The target is a phosphonate transporter from Pseudomonadota, or possibly one domain of it.

Target sequence: MSDVERDALPFGIVGFPADTTVQVYNATEARLSGLDRASVMGVPFFEAVAQCMNNFMVAQRFEEEPEIDDIVPYVLTLRMRPTKVRLRLLASPETARRYVLIER

Starting nanobody, numbered sequentially along the chain: QVQLVESGGGLVQAGGSLRLSCAASGFTGDINFMAWYRQAPGKEREWVAAIIVVGGVTKYADSVKGRFTISRDNAKNTVYLQMNSLKPEDTAVYYCYVDSDDSYWGQGTQVTVSA

The predicted pose of the binder on its target:
Amino acid sequence: MSDVERDALPFGIVGFPADTTVQVYNATEARLSGLDRASVMGVPFFEAVAQCMNNFMVAQRFEEEPEIDDIVPYVLTLRMRPTKVRLRLLASPETARRYVLIER
Amino acid sequence: QVQLVESGGGLVQAGGSLRLSCAASGFTGDINFMAWYRQAPGKEREWVAAIIVVGGVTKYADSVKGRFTISRDNAKNTVYLQMNSLKPEDTAVYYCYVDSDDSYWGQGTQVTVSA
Repeated sequence: MSDVERDALPFGIVGFPADTTVQVYNATEARLSGLDRASVMGVPFFEAVAQCMNNFMVAQRFEEEPEIDDIVPYVLTLRMRPTKVRLRLLASPETARRYVLIER
Repeated sequence: QVQLVESGGGLVQAGGSLRLSCAASGFTGDINFMAWYRQAPGKEREWVAAIIVVGGVTKYADSVKGRFTISRDNAKNTVYLQMNSLKPEDTAVYYCYVDSDDSYWGQGTQVTVSA
């Protein structure tokens, strides 16, 4: 890891291409999720990292909709701590990477 | 090698405007998002604004919302911060941040707002 400080954004950022393998997982999301960035990078996001989003409300939308910019009130159900969040789902047919912004 | 070159800082009177630029070069991977941070003397670095590549989604810290505008020139990998209605409390070193295969920071450009 470089000496350069990681981001301190007030929201989490997760980015992945069509196959959902994690390519972006910012410092804020790693801190708030409690998951180490190294253990999440390259892992299928909805199947292995965030199974609570692996449904028609979130994951299926990325499969079915080529363009998304929508805010979804949601409850993240980690094994022990349900947490209310606002998810912003971002996808565009002009770019390969999709994003989920997680505002707690 | 990755380089971030900030420019546009300077001394300006309260109520004035400045436009910061950050030219990003040397990237081999895709850029995820770009942002501006600032650090006043004796304070911790704080986030100012960010722009997400997908859809050009912009986000701002409350303290600058309505006064500052972040924008990006996709063709040149250059991010801008238009700062209007400047206040003495905006005085800080402003840092460009680029998120790609790693976290990259510029060297900073000084903005000084006099009363």

All structures and changes in binding described here are computed predictions, not measurements.

## Trial 1: Position 54

The starting design is the first reference. V54R replaces a CDR2 valine that rests against the target's Tyr99. The variant is predicted to bind much more weakly and has no reliable pose. A long, charged arginine may be unwelcome so near the target's own Arg97.

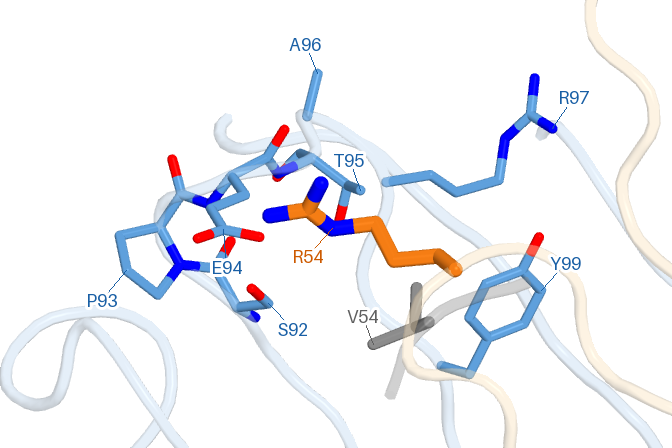
V54R overlaid on the reference pose near target Arg97 and Tyr99, with the old side chain gray, the new one orange and target residues blue. These views use one predicted model apiece and draw its polar contacts as dashes; the text goes by what most predictions agree on, which may be fewer bonds.

## Trial 2: Position 99

D99Y removes a CDR3 aspartate lying near the target's similarly charged Asp7. Predicted binding is far weaker, and no convincing complex forms. Relieving that apparent repulsion does not help, perhaps because the ring is too bulky or the acid is useful.

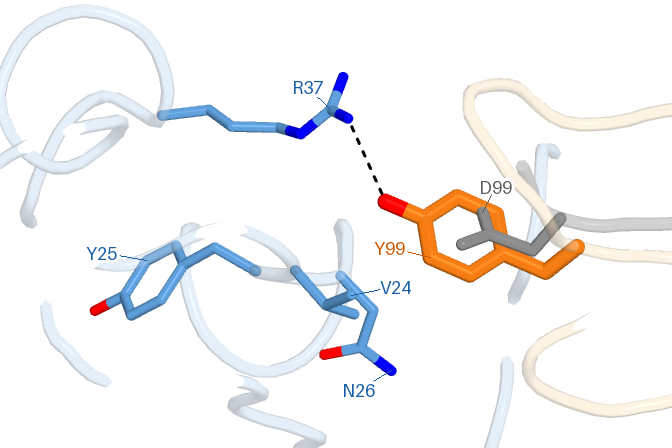
D99Y beside target Val24, Tyr25, Asn26 and Arg37.

## Trial 3: Positions 30 and 32

D30R and N32D alter CDR1, where Asp30 grazes target Arg97, and Asn32 hydrogen-bonds to that arginine and contacts target Val24. The pair is predicted to bind more weakly. Its placement is uncertain, though the new Arg30 could repel target Arg97.

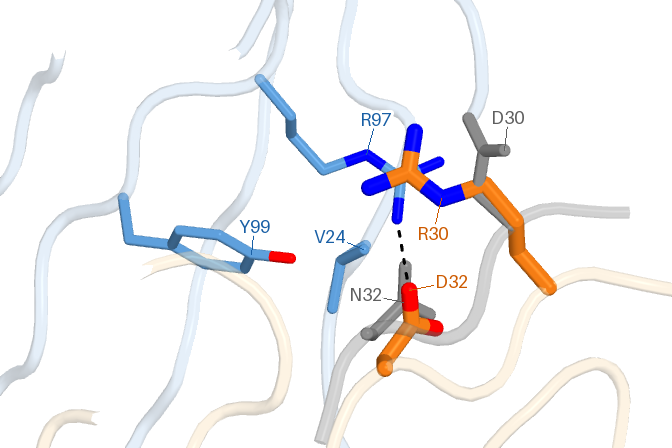
D30R and N32D with target Val24, Arg97 and Tyr99.

## Trial 4: Positions 33 and 52

F33W enlarges a CDR1 ring lying against target Leu9 and Ile13. I52T shrinks a CDR2 residue that skims target Ile13, Leu90 and Tyr99. Much weaker binding is predicted, with no dependable pose. Crowding at 33 or polarity at 52 could spoil this hydrophobic patch.

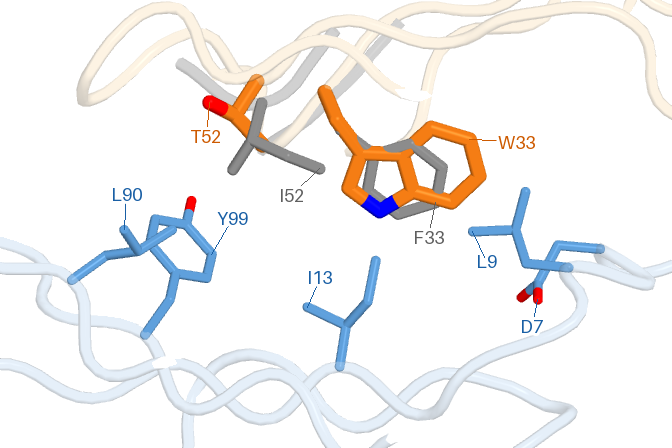
F33W and I52T overlaid on the reference pose near target Leu9, Ile13, Leu90 and Tyr99.

## Trial 5: Positions 33 and 52

F33Y and I52H put polar rings on that same patch, around target Leu9 and Ile13. This variant is predicted to bind far more weakly and again lacks a trustworthy pose. Burying polar groups without hydrogen-bond partners is a plausible cost of either swap.

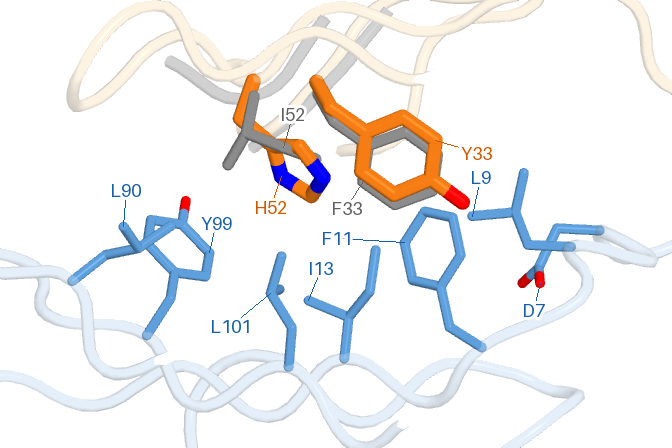
F33Y and I52H overlaid on the reference pose near target Leu9, Ile13 and Tyr99.

## Trial 6: Position 52

I52L moves the branch point of the side chain that only skims target Ile13, Leu90 and Tyr99. The design is predicted to bind much more tightly and becomes the reference.

Leu52 now sits firmly against target Ile13 and Tyr99. Binder Val54 shifts its packing to target Arg97 while its backbone hydrogen-bonds to target Tyr99, and binder Asp99 gains a salt bridge to target Arg37. The binder's Asn32 loses its hydrogen bond, and its Val57 leaves target Arg88. Leucine's shape probably lets the whole interface settle better.

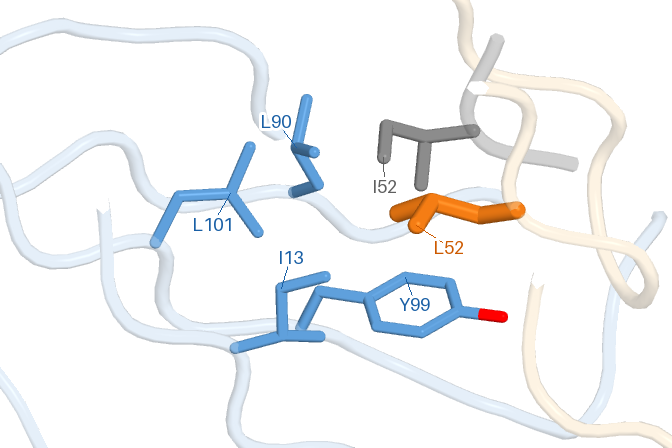
I52L among target Ile13, Leu90, Tyr99 and Leu101.

## Trial 7: Positions 59 and 102

K59M replaces a CDR2 lysine lying on target Phe11, and D102S a CDR3 aspartate with no consistent partner. Tighter binding is predicted, so both enter the reference. Met59 keeps the Phe11 contact, while Ser102 brushes target Arg37. Methionine may help by removing a positive charge near target Arg88, but the two effects cannot be separated.

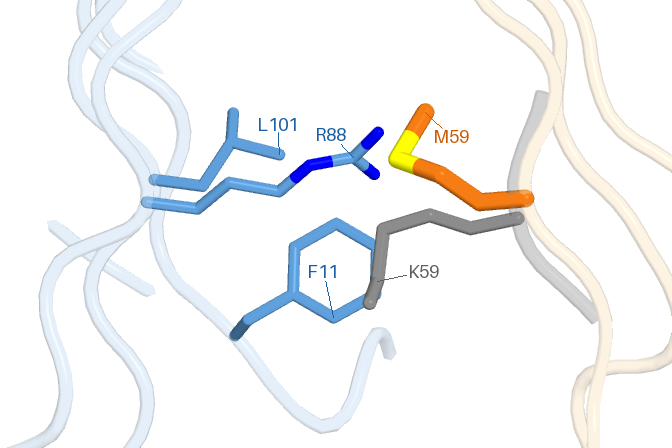
K59M beside target Phe11, Arg88 and Leu101.

## Trial 8: Positions 52 and 57

L52N changes the leucine on target Ile13 and Tyr99, and V57P the valine on target Leu90. The result is predicted to bind much more weakly, with no credible pose. Asparagine likely suits the greasy surface poorly, and proline may distort CDR2.

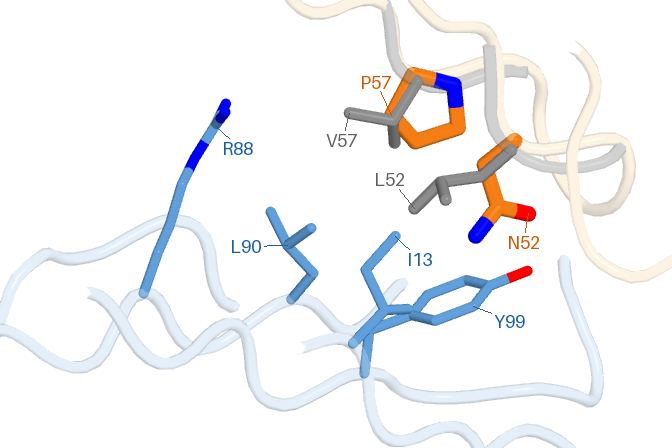
L52N and V57P overlaid on the reference pose near target Ile13, Leu90 and Tyr99.

## Trial 9: Position 33

F33V removes the ring that now touches target Asp7, Leu9, Ile13 and Asn26. Predicted binding is essentially unchanged, and the reference keeps Phe33. Val33 retains only Ile13, but binder Asp99 reaches target Asn26 and the backbone of binder Asp101 hydrogen-bonds to target Arg37. These gains may offset the lost packing.

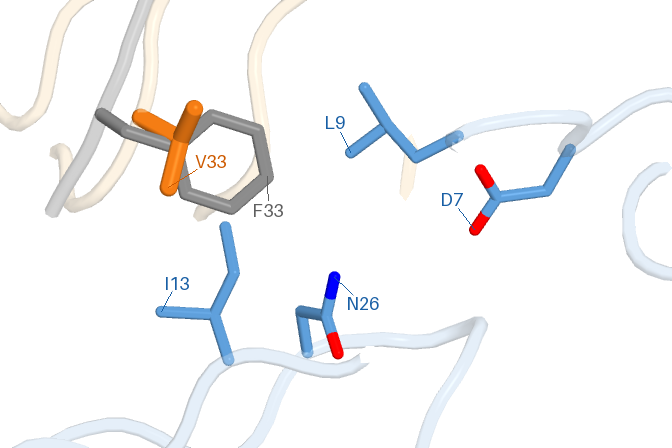
F33V with target Asp7, Leu9, Ile13 and Asn26.

## Trial 10: Positions 97 and 100

Y97M replaces a CDR3 tyrosine resting on target Asp7, and S100A a serine just reaching target Arg37. Together they are predicted to bind more tightly, giving a new reference.

Met97 only grazes Asp7, while the Ala100 backbone hydrogen-bonds to Arg37. Binder Ser102 and Ser103 gain hydrogen bonds to target Glu5, although binder Asp99 also nears that acid. CDR3 seems to seat better, through either swap or both.

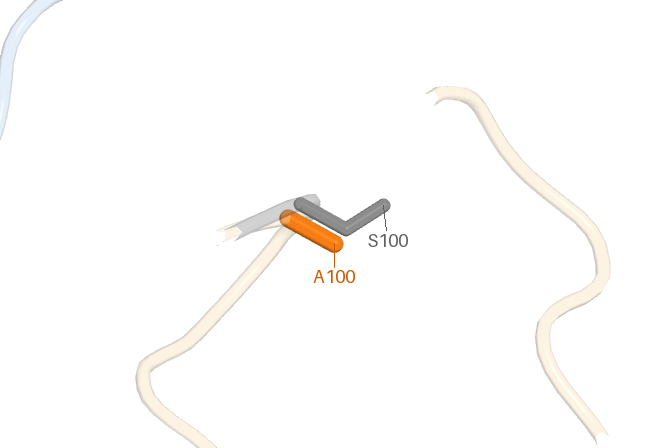
S100A, with no target residue close enough to be drawn.

## Trial 11: Position 52

L52W puts a large ring where leucine meets target Ile13 and Tyr99. The prediction is for weaker binding. Trp52 additionally reaches target Leu90 and Leu101, but the nanobody shifts. Its Asn32 trades target Val24 for Arg97 and Tyr99, and its Phe33 loses target Leu9 and Asn26. The extra bulk apparently gains local contact at the expense of the overall fit.

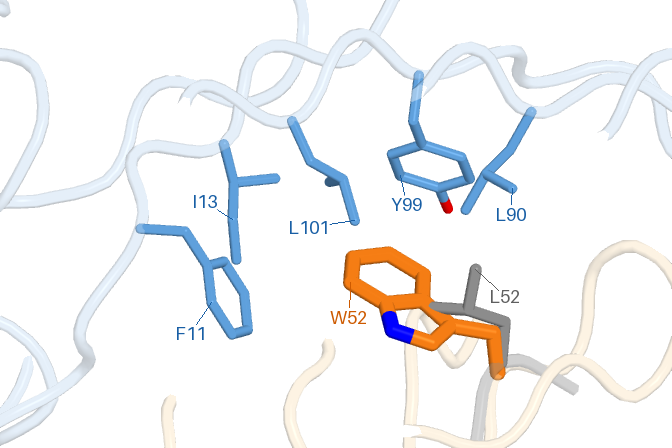
L52W near target Ile13, Leu90, Tyr99 and Leu101, with the old binder overlaid on the new pose.

## Trial 12: Positions 32 and 33

N32R replaces the asparagine on target Val24, and F33P the ring on target Leu9, Ile13 and Asn26. This pair is predicted to bind far more weakly, and its pose is unresolved. Since valine is tolerated at 33, backbone strain from proline or repulsion from target Arg97 seems likelier than loss of the ring alone.

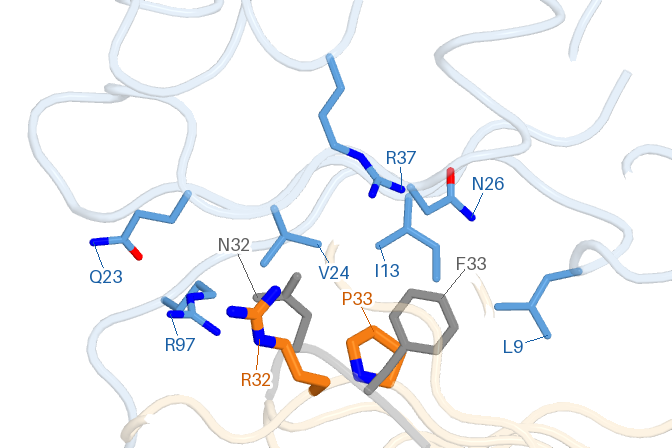
N32R and F33P near target Leu9, Ile13, Val24 and Arg97.

## Trial 13: Positions 33 and 103

F33Y adds a hydroxyl to that same ring, and S103N replaces a serine bonded to target Glu5 through both backbone and side chain. The design is predicted to bind more weakly. Tyr33 keeps the ring's contacts, but Asn103 loses Glu5 and merely brushes target Ala27. The binder's framework Tyr37 also releases target Asp7. Those lost bonds may explain the decline, though neither swap is isolated.

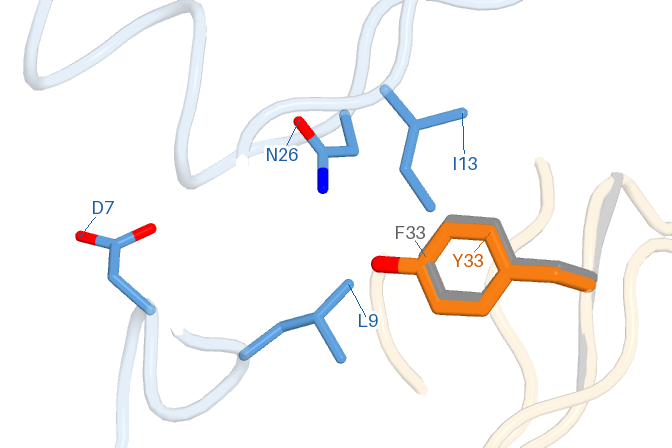
F33Y with target Asp7, Leu9, Ile13 and Asn26.

## Trial 14: Positions 57 and 99

V57L lengthens the residue on target Leu90. D99F replaces the aspartate that pairs with target Arg37 near the acidic Glu5 and Asp7. Predicted binding weakens sharply. Leu57 adds target Arg88, and Phe99 lies against target Asn26 and Arg37, but the salt bridge and CDR3's hydrogen bonds to Glu5 disappear. Added packing seems a poor substitute for these polar links.

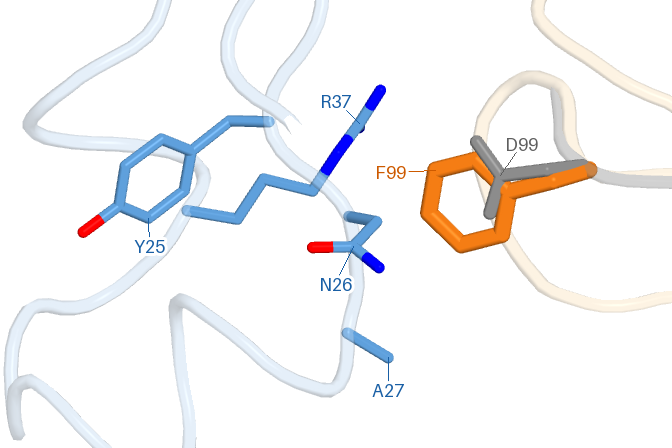
D99F beside target Tyr25, Asn26, Ala27 and Arg37.

## Trial 15: Positions 55 and 99

G55K gives a side chain to a CDR2 glycine that grazes target Thr95, while D99L removes the acid paired with target Arg37. The variant is predicted to bind much more weakly.

The nanobody moves, with Lys55 forming a salt bridge to target Glu67 and Leu99 touching target Val24 and Asn26. Other contacts rearrange, and binder Leu52 leaves target Ile13. The new salt bridge probably cannot repay the disturbed fit.

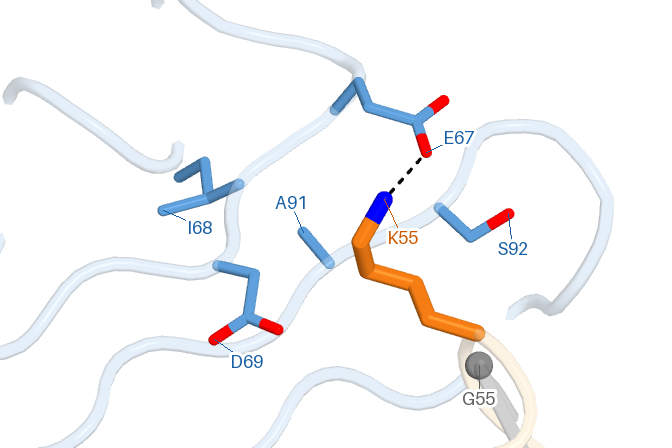
G55K near target Glu67, Ile68 and Asp69, with the old binder overlaid on the new pose.

## Trial 16: Positions 52 and 99

L52R places a charge where leucine meets target Ile13 and Tyr99, and D99S removes the partner of target Arg37. Far weaker binding is predicted, without a reliable pose. Burying arginine or losing the acid could each be responsible.

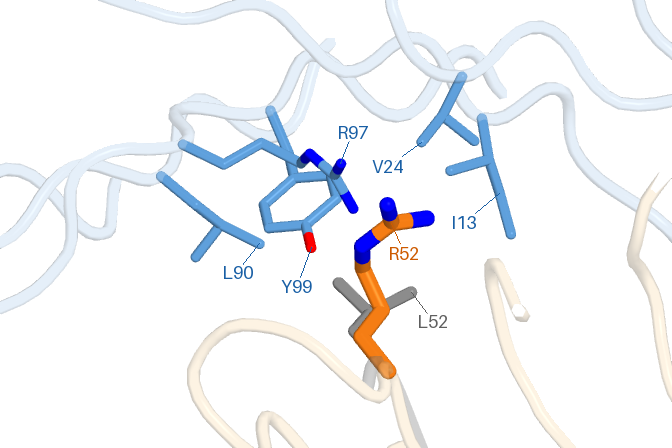
L52R overlaid on the reference pose near target Ile13, Leu90, Arg97 and Tyr99.

## What the predictions favor

The best design comes from trial 10 and carries I52L, K59M, Y97M, S100A and D102S. It has a confidently modelled interface and is predicted to bind much more tightly than the start.

Final sequence: QVQLVESGGGLVQAGGSLRLSCAASGFTGDINFMAWYRQAPGKEREWVAAILVVGGVTMYADSVKGRFTISRDNAKNTVYLQMNSLKPEDTAVYYCMVDADSSYWGQGTQVTVSA

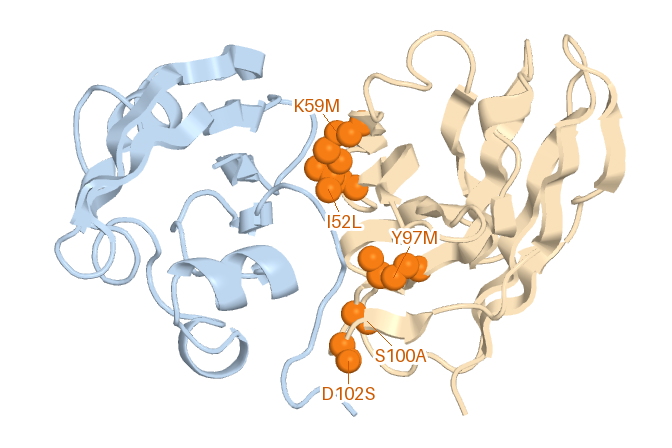
The final complex, with the target pale blue, the binder pale orange and changed side chains as orange spheres.

On the target's hydrophobic strands, the predictions favor moderately sized nonpolar side chains, above all binder Leu52 against target Ile13 and Tyr99. Binder Val54, Val57 and Met59 cover target Arg97, Leu90 and Phe11, respectively, and position 33 accepts phenylalanine or valine. The framework's Tyr37, Trp47 and Trp105, never varied, hold the target loop from Asp7 to Phe11.

In CDR3, the predictions favor Asp99 and the Ala100 backbone facing target Arg37, with serines at 102 and 103 bonding to target Glu5. They argue against tryptophan at 52 and arginine at 54. Designs with polar residues at 52, prolines at 33 or 57, or any tested replacement for Asp99 also fare poorly, although most of that evidence comes from paired swaps.